# Mutating a minibinder against a metal ABC transporter ATP-binding protein

Our target is a bacterial metal ABC transporter ATP-binding protein.

Target sequence: MAYGDRLILRDLDVDIPEGQLVALVGPNGSGKSTLLKAILGLITPVSGTVHIGKSGRDPVGFVPQRAVVDWDFPIDVMGVVLMGTYRNLGWWRKPGAAERTRAREALAQVGLSELATTPIGNLSGGQQQRVFVARALAQQTQITLLDEPFAGVDEASEVTILHVLRGMVQQGQTLVVVHHDLETVRQHFDHVIALQQGQVVATGTPEAVLASRATHPSRP

Starting binder sequence: HESYPERLVRRLRAYGADRVRRLPSGYVVEEYPFMDEVILLVTDPDDPEPQGYYVPLEEADDFLEQFQ

Structure prediction before any mutation:
């Protein structure tokens, strides 16, 4: 059930707590991507509303699902991260010194400083994802949406990304993450929103929402 | 040695622009969309070295008004 399959959000009322790391969970086709697009302002819900704290009119940062990016596009790492700085600049002709400094600091936080001039297609899957996390850092928004940021990345990159996301929350940002691994959600997230068939079926702490779903018998 | 801007321009042109426009001013604009952004290579009619800009895709036409 993709966007083209017409899953339409109906009677959707969801409040996203400000200043928290929020997981958006549910089966494929439950409305997760549609909800992200509604928050981004790319679509309008048929009915209901989406509320993010009391300051939800500002630009929203975005980390795309890695699979939907054109990795053959001939941009380098610095170029992608610099794109994040334009949403705050208006009609400037090119990034200034402040924008370049912000981009370098973002790259340092994700461990990619030495790869700034590397084409994005030459990166590993974990490095590719960290580029878009750095772009989100450079956007300096109050709200950032992340679409499956851990899918297909190695463990070291997952640890780095989680550390960066926690830092963003500690600085007052609100993060909404579409994610499938409930143990990562249990261990690292502050709030969970569970969707099924275009409806919010549960919200709350990971403990409250995931307690009956947290079986993992095979791990040593 | 080829500088970073020269290398990016070369790679973008080999990749192929989505659209190339000649503006009334004589500026030539090559457009390379990526995600919700576009890279614009803007070439002055009197200077063959293009200038590169990263612009939100929905704002590109408004941005290019300064070159009309």
């Amino acid at each position: 059930m993709a966007y083209g399959d017409r899953l339409i959000l109906r009677d959707l009322d969801v409040d996203i707590p400000e200043g928290q790391l929020v997981a958006l969970v549910g089966p494929n086709g439950s409305g997760k991507s549609t909800l992200l697009k509604a928050i981004l302002g790319l679509i309008t819900p048929v009915s209901g509303t989406v509320h993010i704290g009391k300051s939800g009119r500002d630009p929203v940062g975005f980390v795309p699902q890695r699979a939907v990016v054109d990795w053959d596009f001939p941009i380098d790492v610095m170029g992608v991260v610099l794109m994040g700085t334009y949403r705050n600049l208006g009609w400037w002709r090119k990034p200034g010194a402040a924008e370049r400094t912000r981009a370098r600091e973002a790259l340092a936080q994700v461990g990619l400083s030495e790869l700034a001039t590397t084409p994005i297609g030459n990166l590993s899957g974990g490095q590719q994802q960290r580029v878009f996390v750095a772009r989100a850092l450079a956007q300096q928004t109050q709200i950032t949406l992340l679409d499956e940021p851990f899918a297909g990345v190695d463990e070291a990159s997952e640890v780095t990304i989680l550390h960066v996301l926690r830092g963003m929350v500690q600085q007052g940002q609100t993060l909404v993450v579409v994610h499938h691994d409930l143990e990562t959600v249990r261990q690292h997230f502050d709030h969970v929103i569970a969707l099924q068939q275009g409806q919010v079926v549960a919200t709350g702490t990971p403990e409250a929402v995931l307690a009956s779903r947290a079986t993992h018998p095979s791990r040593p | 040695h080829e500088s970073y801007p020269e290398r990016l321009v070369r790679r973008l042109r080999a990749y192929g622009a989505d659209r190339v426009r000649r503006l009334p001013s004589g500026y030539v604009v090559e457009e390379y969309p990526f995600m919700d952004e576009v890279i614009l290579l803007v070439t002055d009619p009197d200077d063959p070295e293009p200038q590169g800009y990263y612009v939100p895709l929905e704002e590109a036409d408004d941005f290019l008004e300064q070159f009309q």

Every structure and every effect on binding that we discuss comes from a prediction model, and none is measured.

## Candidate 1: P5W and E37F

We begin with the binder mutations P5W and E37F, and computed binding goes up. On strand 3, E37 only grazes target M83 and R135, whereas F37 rests against target Y86. In helix 1, W5 brushes target R93, where proline has no lasting contact. An aromatic ring probably suits the Y86 surface better than a charge, though we cannot divide the credit. This becomes the template, the design we mutate next.

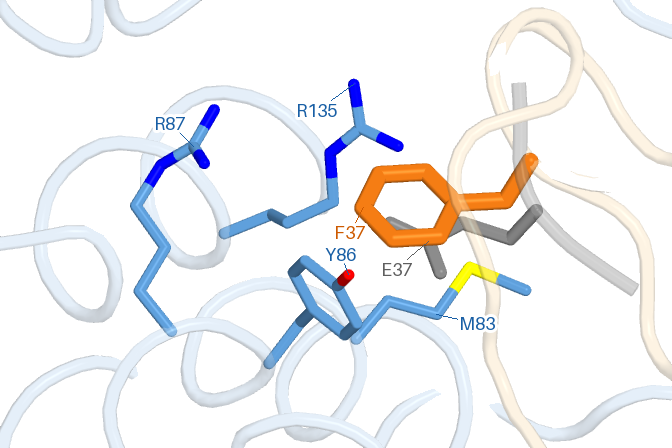
E37F beside target M83, Y86, R87 and R135, with the old side chain gray, the new one orange and target residues blue. Dashes in these pictures mark polar contacts in a single prediction; the text goes by what most predictions agree on, which may be fewer bonds.

## Candidate 2: Q51F and P56Y

With Q51F and P56Y, both on strand 4, we get a poorer predicted binder. Y56 keeps proline's contact with target Y86 and adds packing and a hydrogen bond to target R87, while F51 gives up only a faint touch on target R93. The contacts don't explain the drop, and we keep the template.

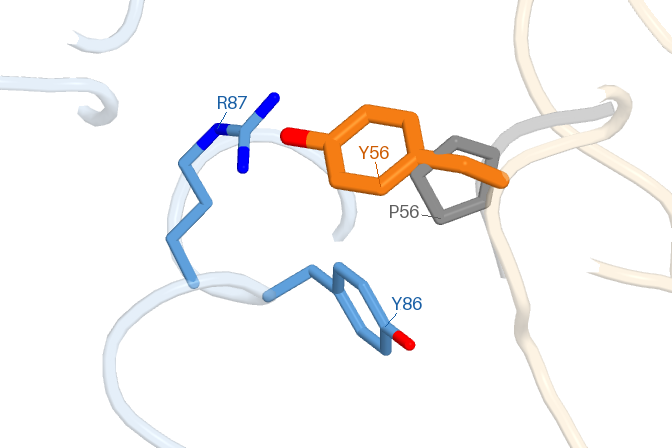
P56Y with target Y86 and R87.

## Candidate 3: L12W and P56V

Pairing L12W with P56V scores below the template. Like leucine, W12 lies against target F73 and P74, and it adds a hydrogen bond to the P74 backbone. V56, however, loses proline's packing against target Y86. That loss or tryptophan's bulk may be the cost, and neither mutation stays.

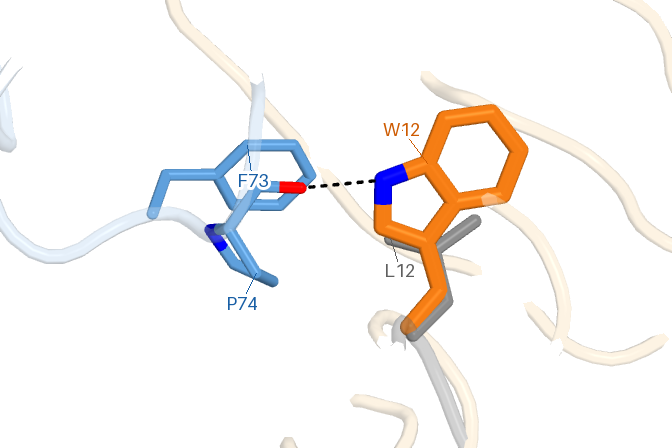
L12W with target F73 and P74.

## Candidate 4: Y15H and F37I

Y15H and F37I leave computed binding about level. H15 still meets target P74, but loses tyrosine's contact with target F73 and its hydrogen bond to target D70. I37 reaches target M83 as well as Y86. The effects might cancel, or both might be small. The template stands.

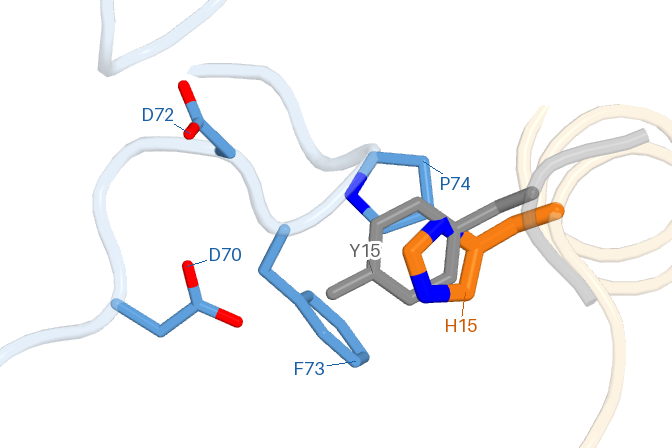
Y15H near target D70, F73 and P74.

## Candidate 5: W5P and F37N

Now take W5P and F37N: computed binding goes down. Restoring proline removes the light touch on target R93, and N37 sits against target M83 instead of Y86. A small amide may be a poor substitute for a ring here, although the reversion could also contribute. We retain W5 and F37.

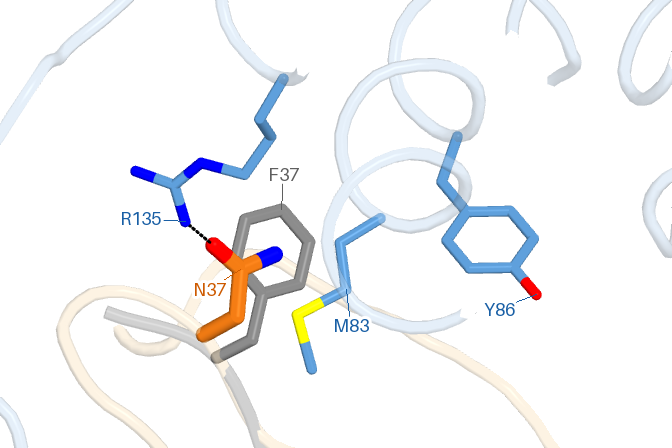
F37N among target M83, Y86 and R135.

## Candidate 6: R11E and F34L

The candidate carrying R11E and F34L is a poorer predicted binder, so we set it aside. Binder position 11 touches target P74 with either charge. But look at strand 2: F34 nestles among target V69, F73, I75, V80, M83, I120 and F132, and leucine reaches only V69 and F73. The likely problem is an underfilled hydrophobic pocket.

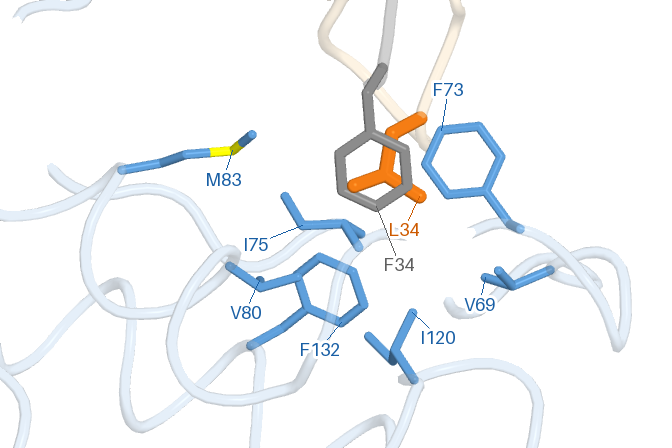
F34L amid target V69, F73, I75, V80, M83, I120 and F132.

## Candidate 7: G52P and F63L

G52P together with F63L scores above the template. G52 hardly reaches target R93, while P52 leans on target K94. In helix 2, position 63 shifts from target W91 to W92, and elsewhere binder Y4 gains hydrogen bonds to target D76 and the G79 backbone. Proline may help by stiffening strand 4, but its effect isn't isolated. Both mutations join the template.

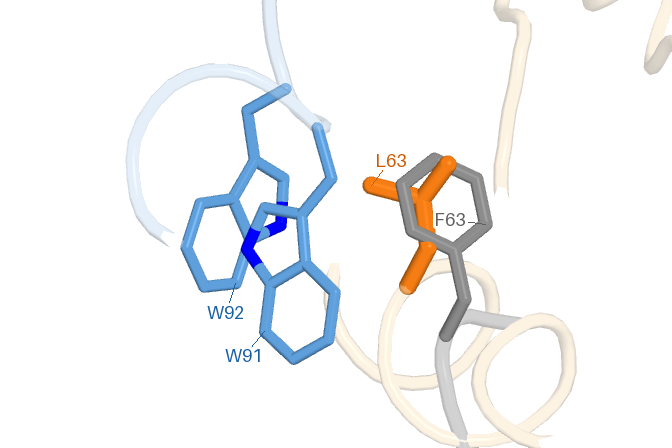
F63L beside target W91 and W92.

## Candidate 8: F37Q and I39L

With F37Q and I39L, computed binding falls. In this template F37 covers target M83 and Y86; glutamine lets go of Y86 and hydrogen bonds to target R135 and the M83 backbone. L39 loses isoleucine's hold on target F73 and M83. The new polar bonds apparently don't repay the lost packing, and we discard the pair.

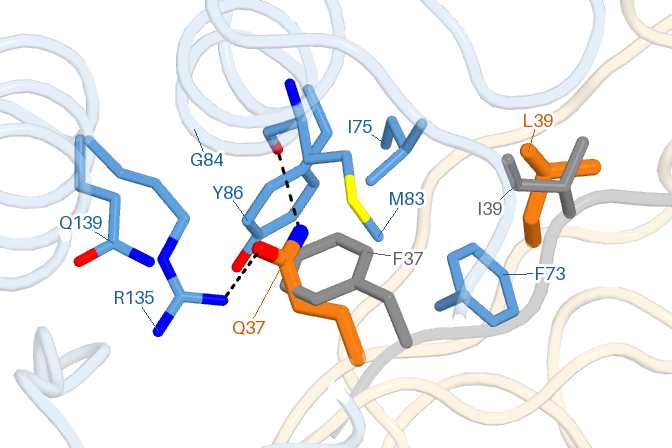
F37Q and I39L with target residues including F73, M83, Y86 and R135.

## Candidate 9: Y32R and Q51I

Y32R and Q51I make a poorer predicted binder. Arginine, like tyrosine, contacts target F73, and I51 loses only a glancing contact with target K94. Perhaps F73 prefers an aromatic neighbor to a charged one, but the contacts alone don't settle it. The template is unchanged.

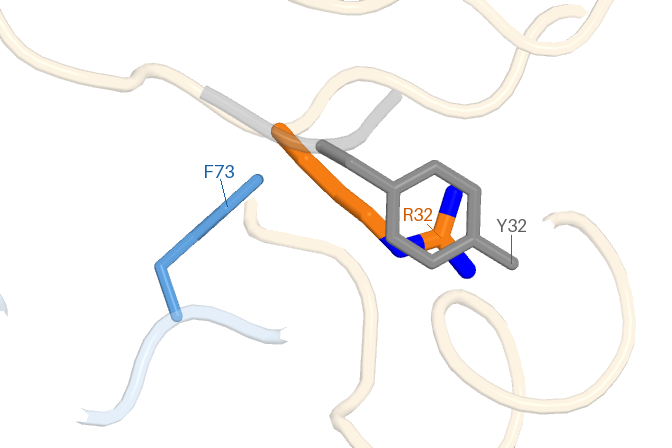
Y32R next to target F73.

## Candidate 10: L12Q and F37L

With L12Q and F37L, the design scores far below the template, and we drop it. Q12 keeps target F73 and adds a hydrogen bond to the target's P74 backbone, while L37 keeps target M83 but loses Y86. Placing a polar group on a greasy surface may compound that loss. Notice that this backbone bond also fails to rescue the L12W candidate.

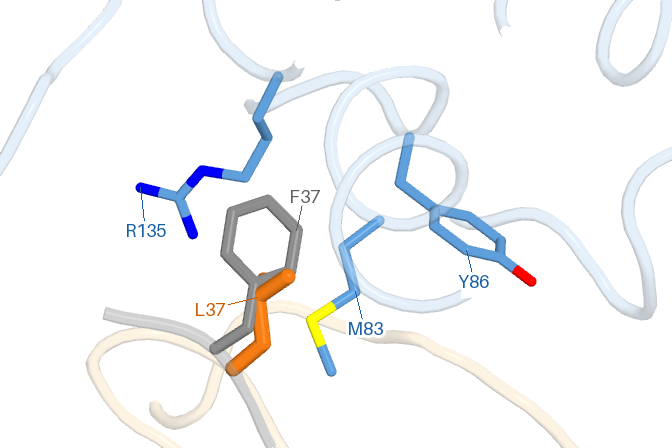
F37L with target M83, Y86 and R135.

## Candidate 11: F34D and M35S

Next come F34D and M35S, and computed binding goes down sharply. Of the pocket around F34, aspartate retains only target F73. In the adjoining binder loop, M35 lies across target P64, V68 and V69, whereas serine just skims P64. Short polar side chains presumably leave this hydrophobic region uncovered, so F34 and M35 remain.

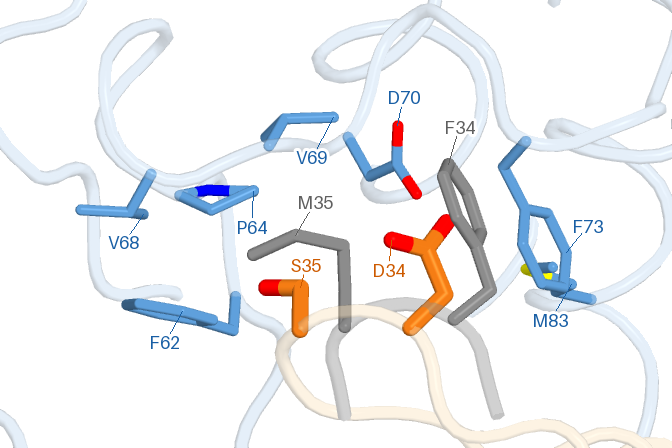
F34D and M35S with target residues including P64, V68, V69, F73 and M83.

## Candidate 12: M35F and D36E

The combination of M35F and D36E scores below the template. F35 trades target V69 for F62. E36 preserves the salt bridge to target R135 but loses aspartate's contact with F62. Since one position stays hydrophobic and the other acidic, shape may be what matters in this loop. We take neither forward.

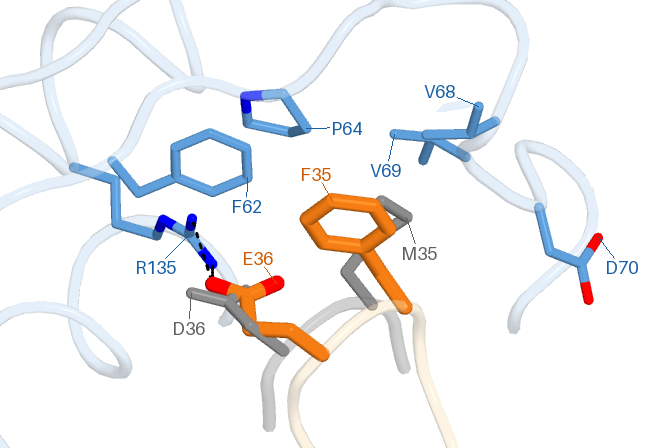
M35F and D36E near target F62, P64, V68, V69 and R135.

## Candidate 13: Y53L and Y54F

Y53L and Y54F give us a better predicted binder. On strand 4, L53 keeps target W92 and adds R93, while F54 keeps target M83 and P95 and adds L82. Removing the hydroxyl plausibly suits those nonpolar neighbors, although either mutation could supply the gain. This is our new template.

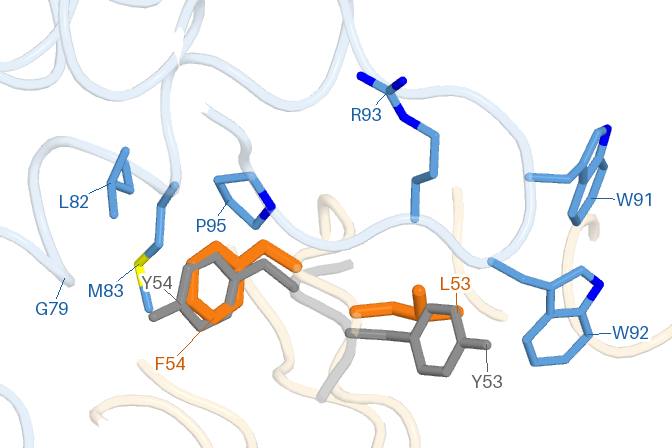
Y54F and Y53L with target residues including L82, M83, W92, R93 and P95.

## Candidate 14: D36G and F54H

When we introduce D36G and F54H, computed binding goes down. Glycine gives up both the salt bridge to target R135 and the contact with target F62, although the binder's M35 backbone now hydrogen bonds to R135. The more polar H54 keeps target M83 but loses L82 and P95. Either loss could account for the result, and the template stays.

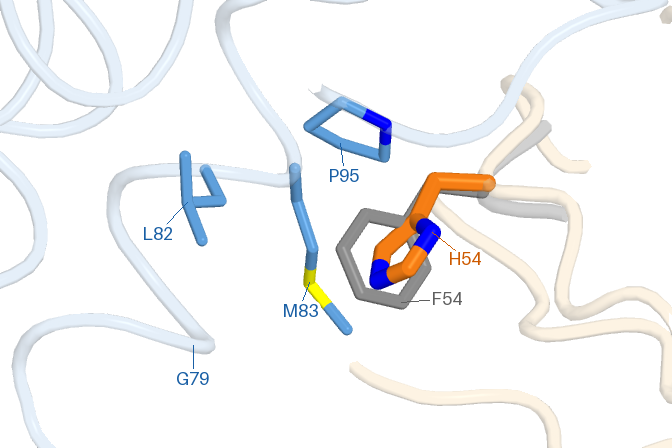
F54H among target G79, L82, M83 and P95.

## Candidate 15: Y32Q and F67E

Y32Q plus F67E yields a poorer predicted binder, which we leave behind. Q32 still touches target F73. In helix 2, F67 spans target W91 and W92, while glutamate contacts only W92, adding a hydrogen bond. Both mutations remove a ring from beside target aromatics, which may explain the decline.

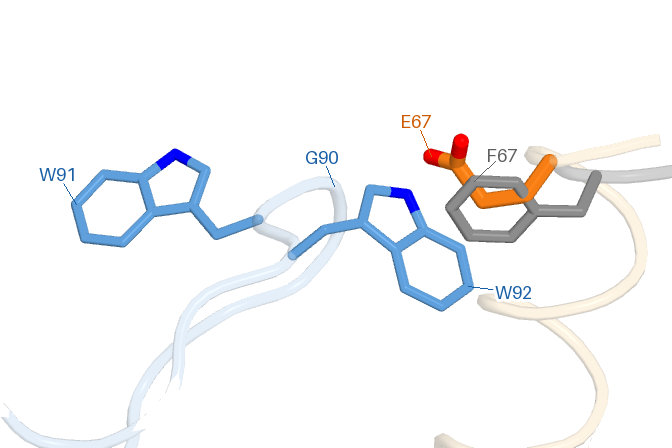
F67E beside target G90, W91 and W92.

## Candidate 16: Y15R and Y27R

Y15R with Y27R scores about even with the template. R15 replaces tyrosine's hydrogen bond to target D70 with a salt bridge and still lies along target F73 and P74, seemingly a fair exchange. Binder position 27 goes from no stable contact to grazing target W92. We adopt neither.

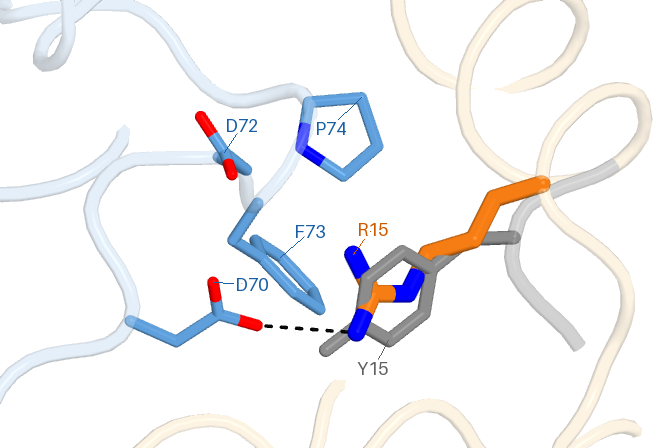
Y15R near target D70, D72, F73 and P74.

## Candidate 17: Y15R and Q66E

Pair Y15R with Q66E instead, and computed binding is essentially unchanged. R15 again forms the salt bridge to target D70, and E66 rests on target W91 as glutamine does. This suggests that position 15 accepts either tyrosine or arginine. We keep the template.

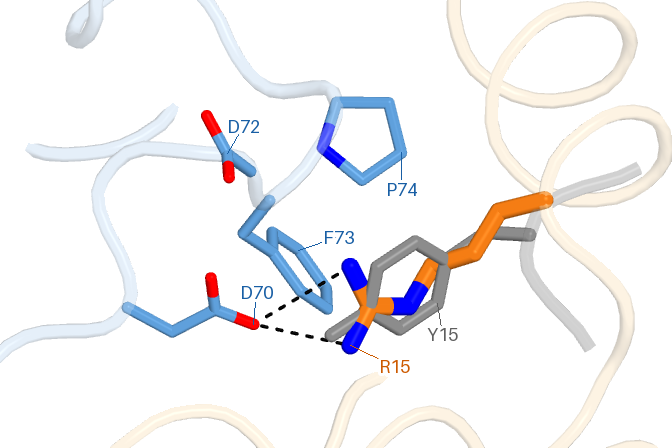
Y15R in this candidate, alongside target D70, D72, F73 and P74.

## What the predictions favor

Our best design is candidate 13, carrying P5W, E37F, G52P, Y53L, Y54F and F63L. It is a far better predicted binder than the start, and its interface is modelled with confidence.

Final binder sequence: HESYWERLVRRLRAYGADRVRRLPSGYVVEEYPFMDFVILLVTDPDDPEPQPLFVPLEEADDLLEQFQ

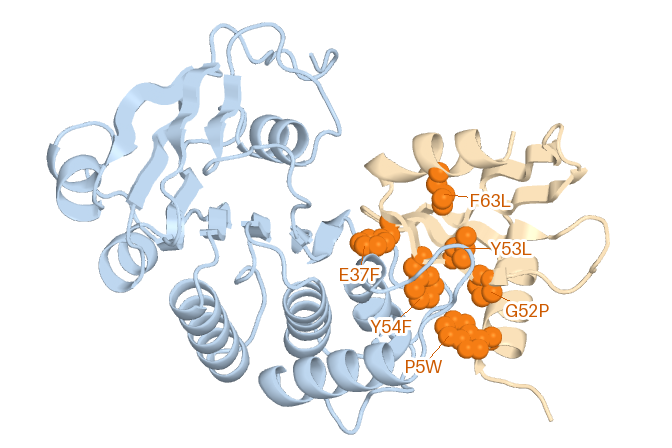
The final complex, with the target pale blue, the binder pale orange and side chains that differ from the start as orange spheres.

So what does this target want? Our mutations come in pairs, so each positional preference is an inference. The predictions favor a hydrophobic center: binder F34 filling the pocket around target M83, I120 and F132, flexible M35 beside it, and binder L12, Y32 and I39 against target F73. Binder position 37 does best with a nonpolar side chain that reaches target Y86, such as phenylalanine or possibly isoleucine.

Around that center, they favor binder F54 on target L82, M83 and P95, binder P56 on target Y86, and the binder's nonpolar W5, P52, L53, L63 and F67 along the target loop from W91 to P95. The favored polar partners are binder D36 for target R135, and tyrosine or arginine at binder position 15 for target D70.

The predictions disfavor shrinking F34, enlarging the binder's loop residues 35 and 36 together, and exchanging close hydrophobic packing for polar groups, even when a new hydrogen bond appears.